# Mutating a minibinder against ATP synthase subunit delta

The starting design is an 89-residue minibinder that rests its third and fourth helices against a mostly helical surface of ATP synthase F1 subunit delta from Ruminococcus gauvreauii.

Target sequence: MTQTAINYARVLYELAIPGERIEETGELLDKEPLVLNALKSPVVHMEEKYRVIDRIFPTELHSFLKVVCSYGRVDELQEILREYRKYVHQRRQIVDAVIEYVTPPGEAQEEKICAFLKKKYHAKQVVLEKIRKPELIGGFVLHVKDEEYDWSLKGRLQQLEQKLTRR

Starting binder: GDDDFEELFEELRSLEKRFGSKERRIMRRMMRVVKRAARSVSEEDLEEMLSLLREFFREFSSSDSDDEDVEAVLQVMLRMVILAFRRAR

Computed backbone of the complex, before any changes:
Amino acid sequence: MTQTAINYARVLYELAIPGERIEETGELLDKEPLVLNALKSPVVHMEEKYRVIDRIFPTELHSFLKVVCSYGRVDELQEILREYRKYVHQRRQIVDAVIEYVTPPGEAQEEKICAFLKKKYHAKQVVLEKIRKPELIGGFVLHVKDEEYDWSLKGRLQQLEQKLTRR
Amino acid sequence: GDDDFEELFEELRSLEKRFGSKERRIMRRMMRVVKRAARSVSEEDLEEMLSLLREFFREFSSSDSDDEDVEAVLQVMLRMVILAFRRAR
Repeated sequence: MTQTAINYARVLYELAIPGERIEETGELLDKEPLVLNALKSPVVHMEEKYRVIDRIFPTELHSFLKVVCSYGRVDELQEILREYRKYVHQRRQIVDAVIEYVTPPGEAQEEKICAFLKKKYHAKQVVLEKIRKPELIGGFVLHVKDEEYDWSLKGRLQQLEQKLTRR
Repeated sequence: GDDDFEELFEELRSLEKRFGSKERRIMRRMMRVVKRAARSVSEEDLEEMLSLLREFFREFSSSDSDDEDVEAVLQVMLRMVILAFRRAR
């Protein structure tokens, strides 16, 4: 994370590009490392880099990506997009959370988790990523920002074990 | 210092003649902010530059989208804003 990446992310935010186009751009960079490598390469002429940008990336991103290329910052582009996403969520009061589970939460349980997060973090929206973790034995663990809420059976058993061994 | 609002200013001025009055108005406003902010970028200057960039980008997306002159101006304005961030601390 650099101040440069934060600044470029703020600039990108101000262009008000549809989120769908930003997602397309991020996916292209992740799925096509040869494209990213070509844009980074000092032996590829800038005109060729611009043609790659024109052909592959969404139109709304062309000017921004060309400026990033021209300043030699393509190596920070994925960090710029990560900072952009963080900035968008901060400005829109969106909380990102990861739930680790054994059995998928039902819709009612998911609604309760989202309501808890909205109240706890003063958020308007929650984006919940779900990851299966059978080793929890049961229940779930919720990760939000730098905090963890362990409501798993594994965690309850570990807490009980600690109390028994204390005395 | 070495990154130079004056160079970007002259580049934007040279492109101005290729546009109609609506685009020129936005470009002239950006040039005024850049000239005012040449030595020290205030928070107000930065917000105005961002607002002008957003306004010009909106005009680009709502008109004929495949215009190389519009893209050139956007690149200059993006560089102006990026430089402003670096000089604002």

On binder helix 3, Leu53 and Phe57 cover target Leu15, while Glu47 and Arg54 form salt bridges with target Arg10 and Glu14, respectively. Helix 4 lays Leu78, Ile82 and Phe85 along a hydrophobic stretch that includes target Tyr8, Val11, Val67 and Tyr71.

All structures and outcomes here are computed predictions, untested by experiment. Each mutant is made from, and compared with, the best design so far, called the working design. Target residues are labelled as such; all others belong to the binder.

## L50E/Q75E/F85E

Glutamate replaces Leu50, which touches target Glu14; Gln75, which lies on target Ser63 and Val67; and Phe85, which covers target Asn7, Arg10 and Val11. The mutant is predicted to bind much more weakly, and no reliable pose emerges. Negative charge beside an acid and two valines is probably costly, though the three effects cannot be separated.

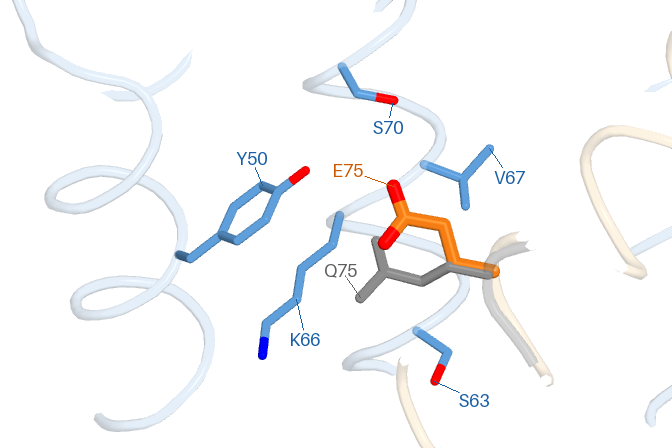
Q75E overlaid on the earlier pose, with the old side chain gray, the new one orange and target residues, including Ser63 and Val67, blue. Throughout, dashed lines are the polar contacts of just the one model drawn; the discussion ignores those that don't recur across predictions.

## L50E/L53F/R54M

Leu50 and Arg54 both engage target Glu14, and Leu53 rests on target Leu15. Changing all three is computed to be strongly unfavorable. The binder's placement becomes uncertain, plausibly because the target glutamate loses a positive partner and gains a negative neighbor.

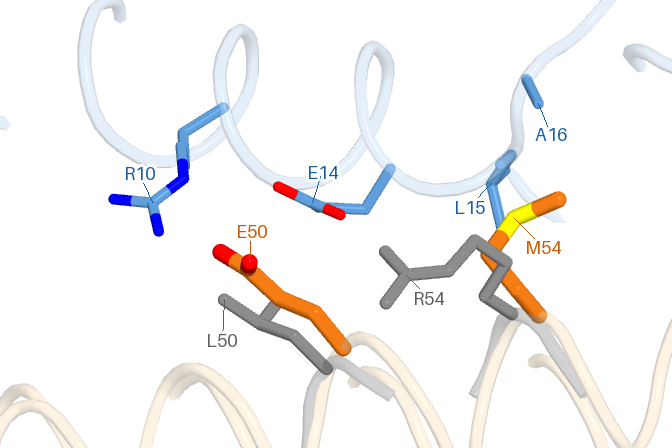
L50E and R54M overlaid on the earlier pose, near target Arg10, Glu14 and Leu15.

## R13Q/E71V/Q75R

Arg13 has no lasting target contact, Glu71 pairs with target Lys66, and Gln75 meets target Ser63 and Val67. The result is a far poorer predicted binder. Gln13 stays off the interface, Val71 touches target Lys66 without a salt bridge, and Arg75 lies against target Val67 and Tyr71. The binder shifts, drawing Leu78 off target Leu15 and Ser63. The lost charge pair and altered seating may both contribute.

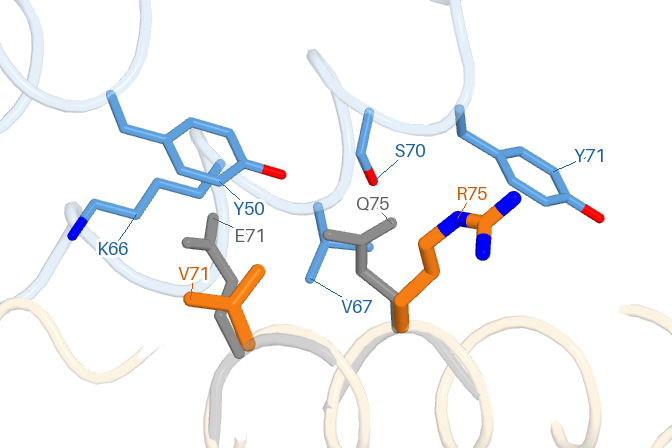
E71V and Q75R near target Lys66, Val67 and Tyr71, with the old binder overlaid on the new pose.

## L50V/L53K/R79H

The two leucines contact target Glu14 and Leu15, while Arg79 lies across target Val67 and Tyr71 and hydrogen-bonds to target Ser70. These mutations are predicted to be severely damaging, leaving no dependable pose. One suspect is the charge of Lys53 facing a target leucine.

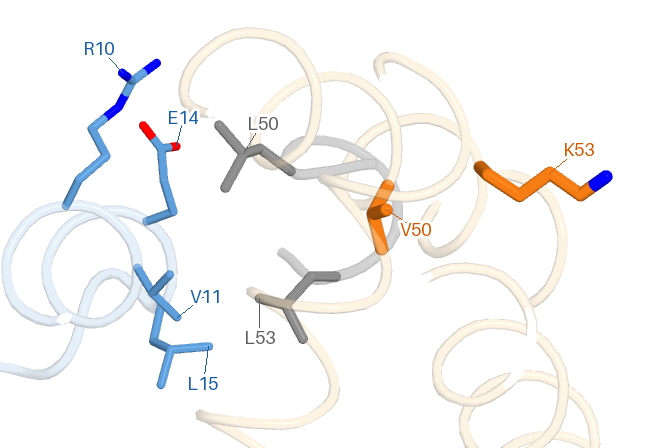
L53K and L50V overlaid on the earlier pose, beside target Val11, Glu14 and Leu15.

## R54N

This mutation changes only Arg54, the salt-bridge partner of target Glu14. Predicted binding is much weaker, and the binder cannot be placed with confidence. Short, neutral asparagine cannot replace the charge pair, which suggests that the pair anchors helix 3.

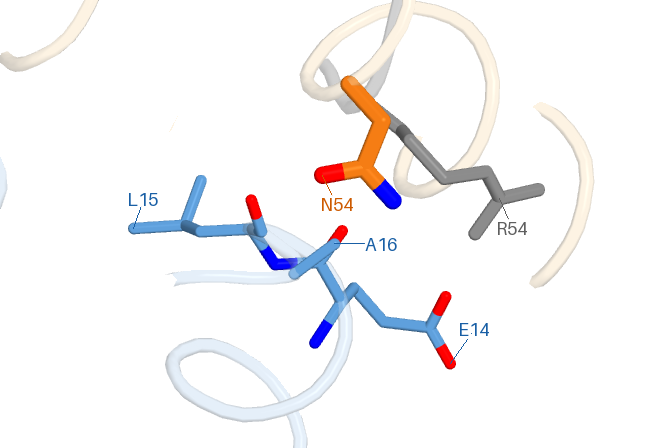
R54N overlaid on the earlier pose, near target Glu14, Leu15 and Ala16.

## I82L

Ile82, which sits against target Tyr8 and Tyr71, becomes its isomer leucine. The mutant is predicted to bind much more tightly and becomes the working design. Leu82 keeps both tyrosines and also reaches target Val11, while Arg54 adds packing against target Glu14. Moving the side chain's branch farther from the backbone seems to fill this hydrophobic site better.

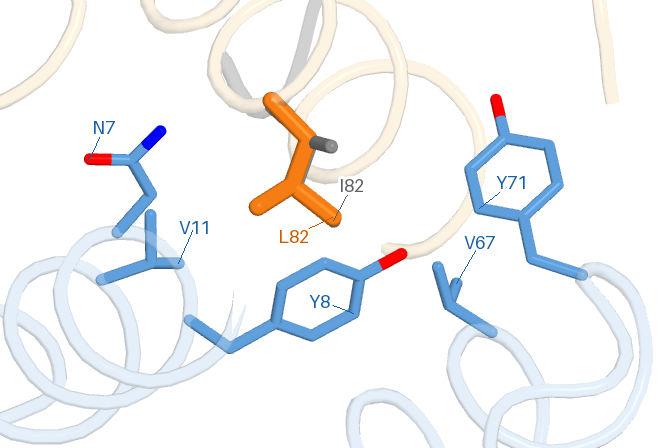
I82L among target Tyr8, Val11 and Tyr71.

## L50K/L78M/R79K

In the working design, Leu50 touches target Glu14, Leu78 contacts target Ser63, Phe64 and Val67, and Arg79 meets target Val67, Ser70 and Tyr71. The combination is computed to be favorable, so all three mutations join I82L in the working design.

Lys50 forms a salt bridge with target Glu14. Met78 keeps the leucine's contacts and extends to target Val11 and Leu15. Lys79 retains its packing but drops the hydrogen bond to target Ser70. Elsewhere, binder Ser63, Val81 and Leu82 pick up target Glu60, Val11 and Asn7, respectively. Charge pairing and fuller packing are likely contributors, but no single mutation can be credited.

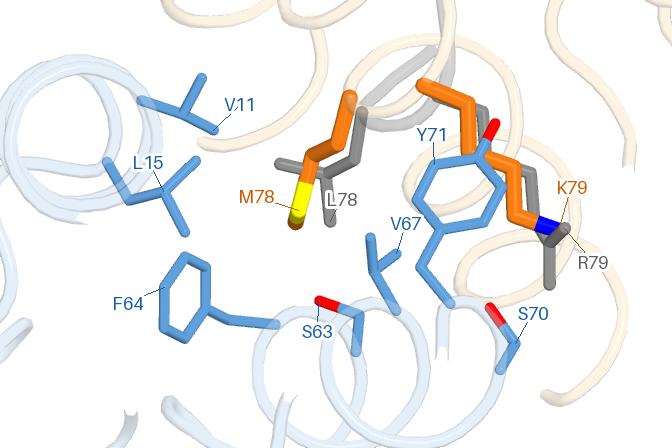
L78M and R79K with target Val11, Leu15, Phe64, Val67 and Tyr71.

## D66S/E71Q/F85E

Asp66 hydrogen-bonds to target His62 and Glu71 pairs with target Lys66, though both lie near the like charge of target Asp54. Phe85 covers target Asn7, Arg10 and Val11. This mutant is a much poorer predicted binder. Ser66 loses steady contact, Gln71 hydrogen-bonds to target Lys66, and Glu85 retains only target Asn7. The lost packing and polar contacts apparently outweigh any relief from repulsion.

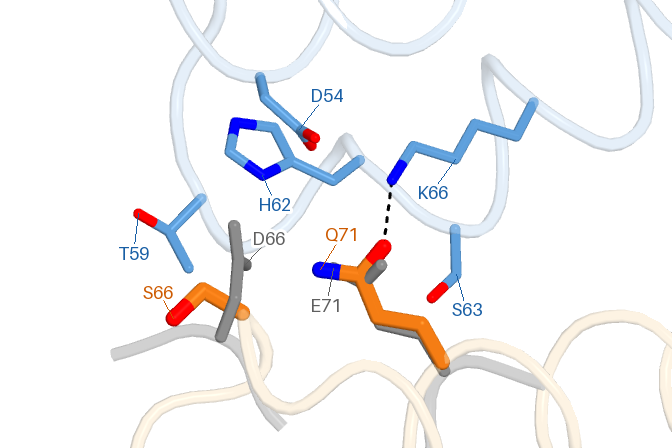
E71Q and D66S near target Asp54, His62 and Lys66.

## Q75R

Gln75, on target Ser63 and Val67, now changes alone. The mutation is computed to be unfavorable. Arg75 keeps both contacts but also meets target Lys66, and Asp66 loses its hydrogen bond to target His62. The neighboring positive charges may carry some cost.

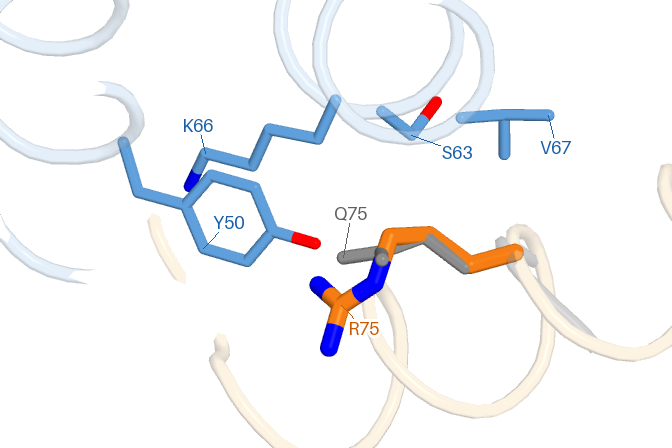
Q75R beside target Ser63, Lys66 and Val67.

## F85M

Methionine replaces the ring lying over target Asn7, Arg10 and Val11. The change is predicted to be tolerated, with no clear gain, so Phe85 stays. Met85 holds target Asn7 and Val11 but not the arginine, suggesting that nonpolar cover matters more here than aromaticity.

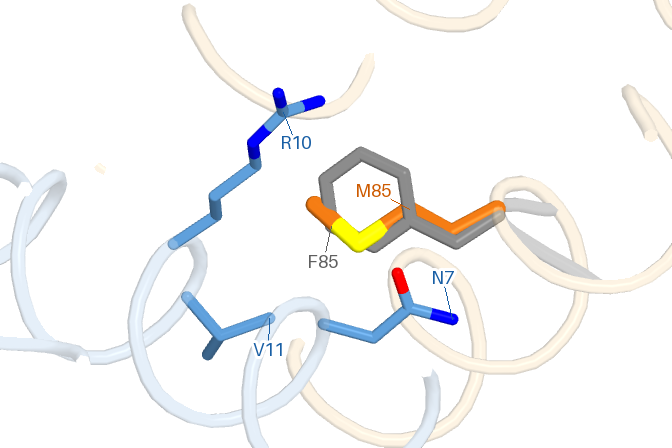
F85M with target Asn7, Arg10 and Val11.

## L53Q

Leu53, the neighbor of target Leu15, becomes a glutamine of similar size. The mutant is predicted to bind far more weakly and has no trustworthy pose. A leucine offers an amide no side-chain hydrogen bonds, so this spot probably needs a nonpolar residue.

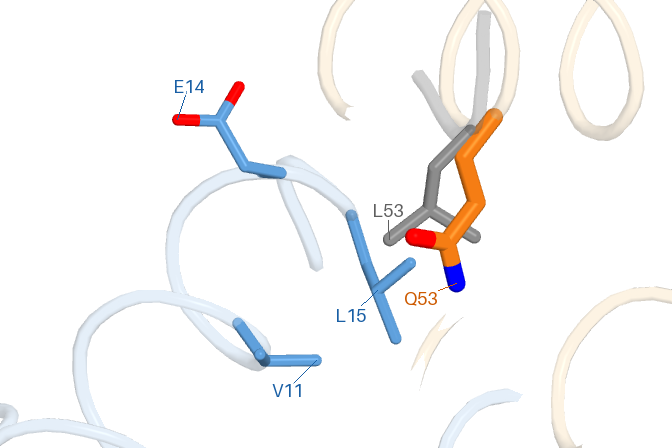
L53Q overlaid on the earlier pose, near target Val11, Glu14 and Leu15.

## L53T/M78L/F85W

Leu53 touches target Leu15, Met78 spans the patch around target Val11 and Phe64, and Phe85 covers target Asn7, Arg10 and Val11. Together, the replacements are computed to be highly unfavorable. Without a reliable pose the cause is unclear, though a small, polar threonine fits the sensitivity already seen at position 53.

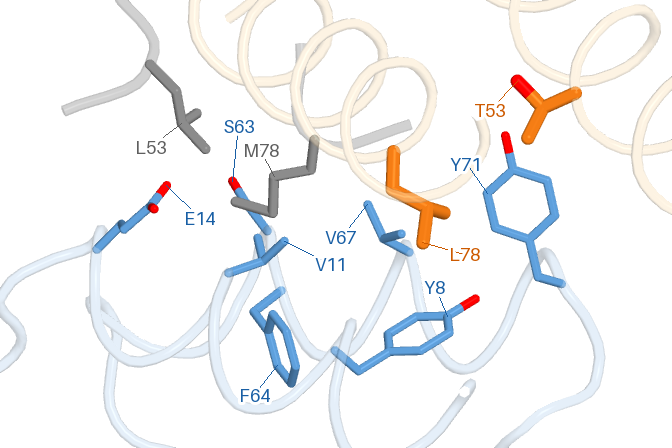
M78L and L53T with target Val11, Glu14, Phe64 and Val67.

## K50H

Lys50 leans on target Glu14 and pairs with its charge. Histidine here is predicted to be very damaging. It touches target Arg10, Val11 and Glu14, but a hydrogen bond replaces the salt bridge, and the binder's loop lets go of target Glu60 and His62. Lost charge may be only part of the reason, since earlier designs manage with leucine; the ring may also fit awkwardly.

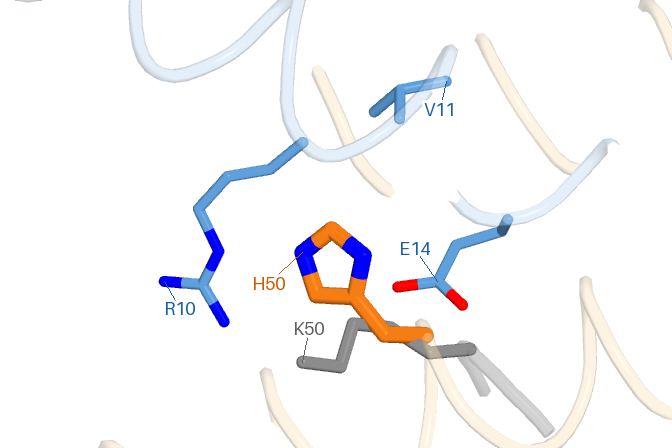
K50H beside target Arg10, Val11 and Glu14.

## G1S/Q75R/F85M

Gly1 has no stable target contact, Gln75 rests on target Ser63 and Val67, and Phe85 on target Asn7, Arg10 and Val11. Predicted binding is essentially unchanged, and the working design stands. Ser1 remains free, Met85 keeps the ring's partners, and Arg75 again approaches target Lys66. Glu71 gains packing on target Ser63 and Lys66, which might offset the cost of Q75R, but the contacts do not settle this.

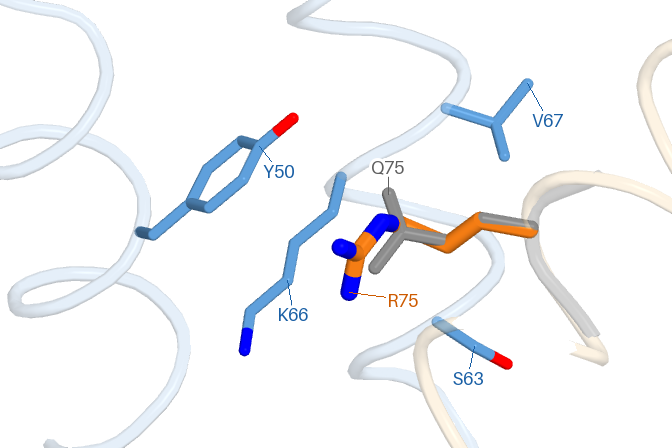
Q75R with target Tyr50, Ser63, Lys66 and Val67.

## F57L

Phe57 spans target Leu15 and Ile17. With leucine, the design is predicted to bind more weakly. Leu57 reaches only target Leu15, and the binder's loop loses target Glu60 and His62, although Glu71 gains some packing. The larger ring is probably needed to reach target Ile17.

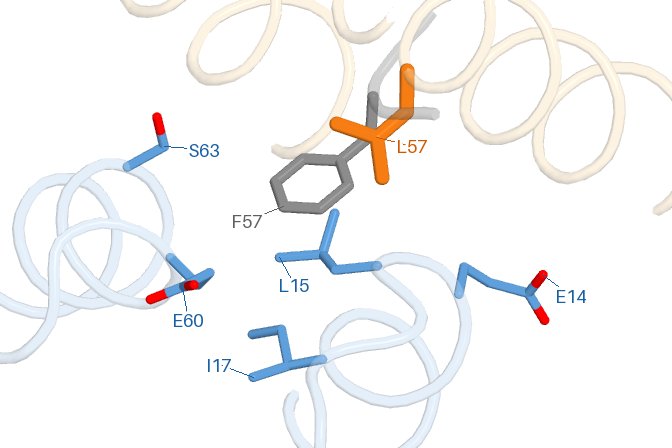
F57L near target Leu15, Ile17 and Glu60.

## The resulting design

The best design overall is L50K/L78M/R79K/I82L. It is predicted to bind much more tightly than the start, through a confidently modelled interface.

Final binder: GDDDFEELFEELRSLEKRFGSKERRIMRRMMRVVKRAARSVSEEDLEEMKSLLREFFREFSSSDSDDEDVEAVLQVMMKMVLLAFRRAR

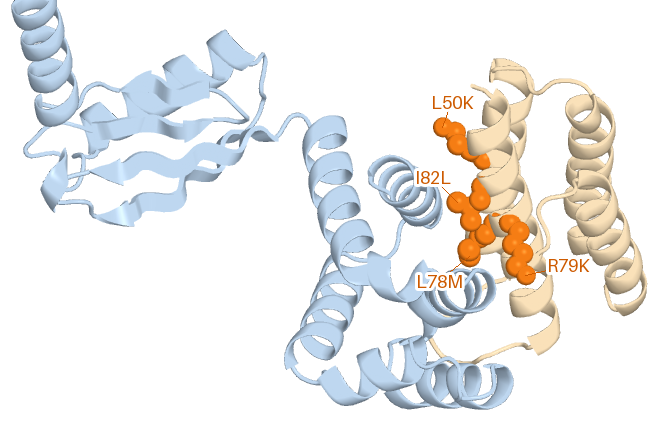
The whole final complex, with the target pale blue, the binder pale orange and the side chains of L50K/L78M/R79K/I82L as orange spheres.

## What this target wants from a binder

The predictions favor a closely fitted hydrophobic center. Leu82, between target Tyr8, Val11 and Tyr71, is the clearest single gain. Leu53 and Phe57 cover target Leu15, with the ring extending to target Ile17. Position 85 accepts phenylalanine or methionine. Met78 packs broadly, though its apparent benefit comes only as part of a combination.

Around that center, they favor complementary charges: Lys50 and Arg54 facing target Glu14, and probably Glu71 facing target Lys66. Gln75 and Lys79 lie over target Val67.

They argue against a polar residue at 53, a short neutral one at 54, histidine at 50 and a smaller side chain at 57. Arginine at 75 is neutral at best. Glutamate at 50, 75 or 85 also looks risky, although it is only tested alongside other mutations.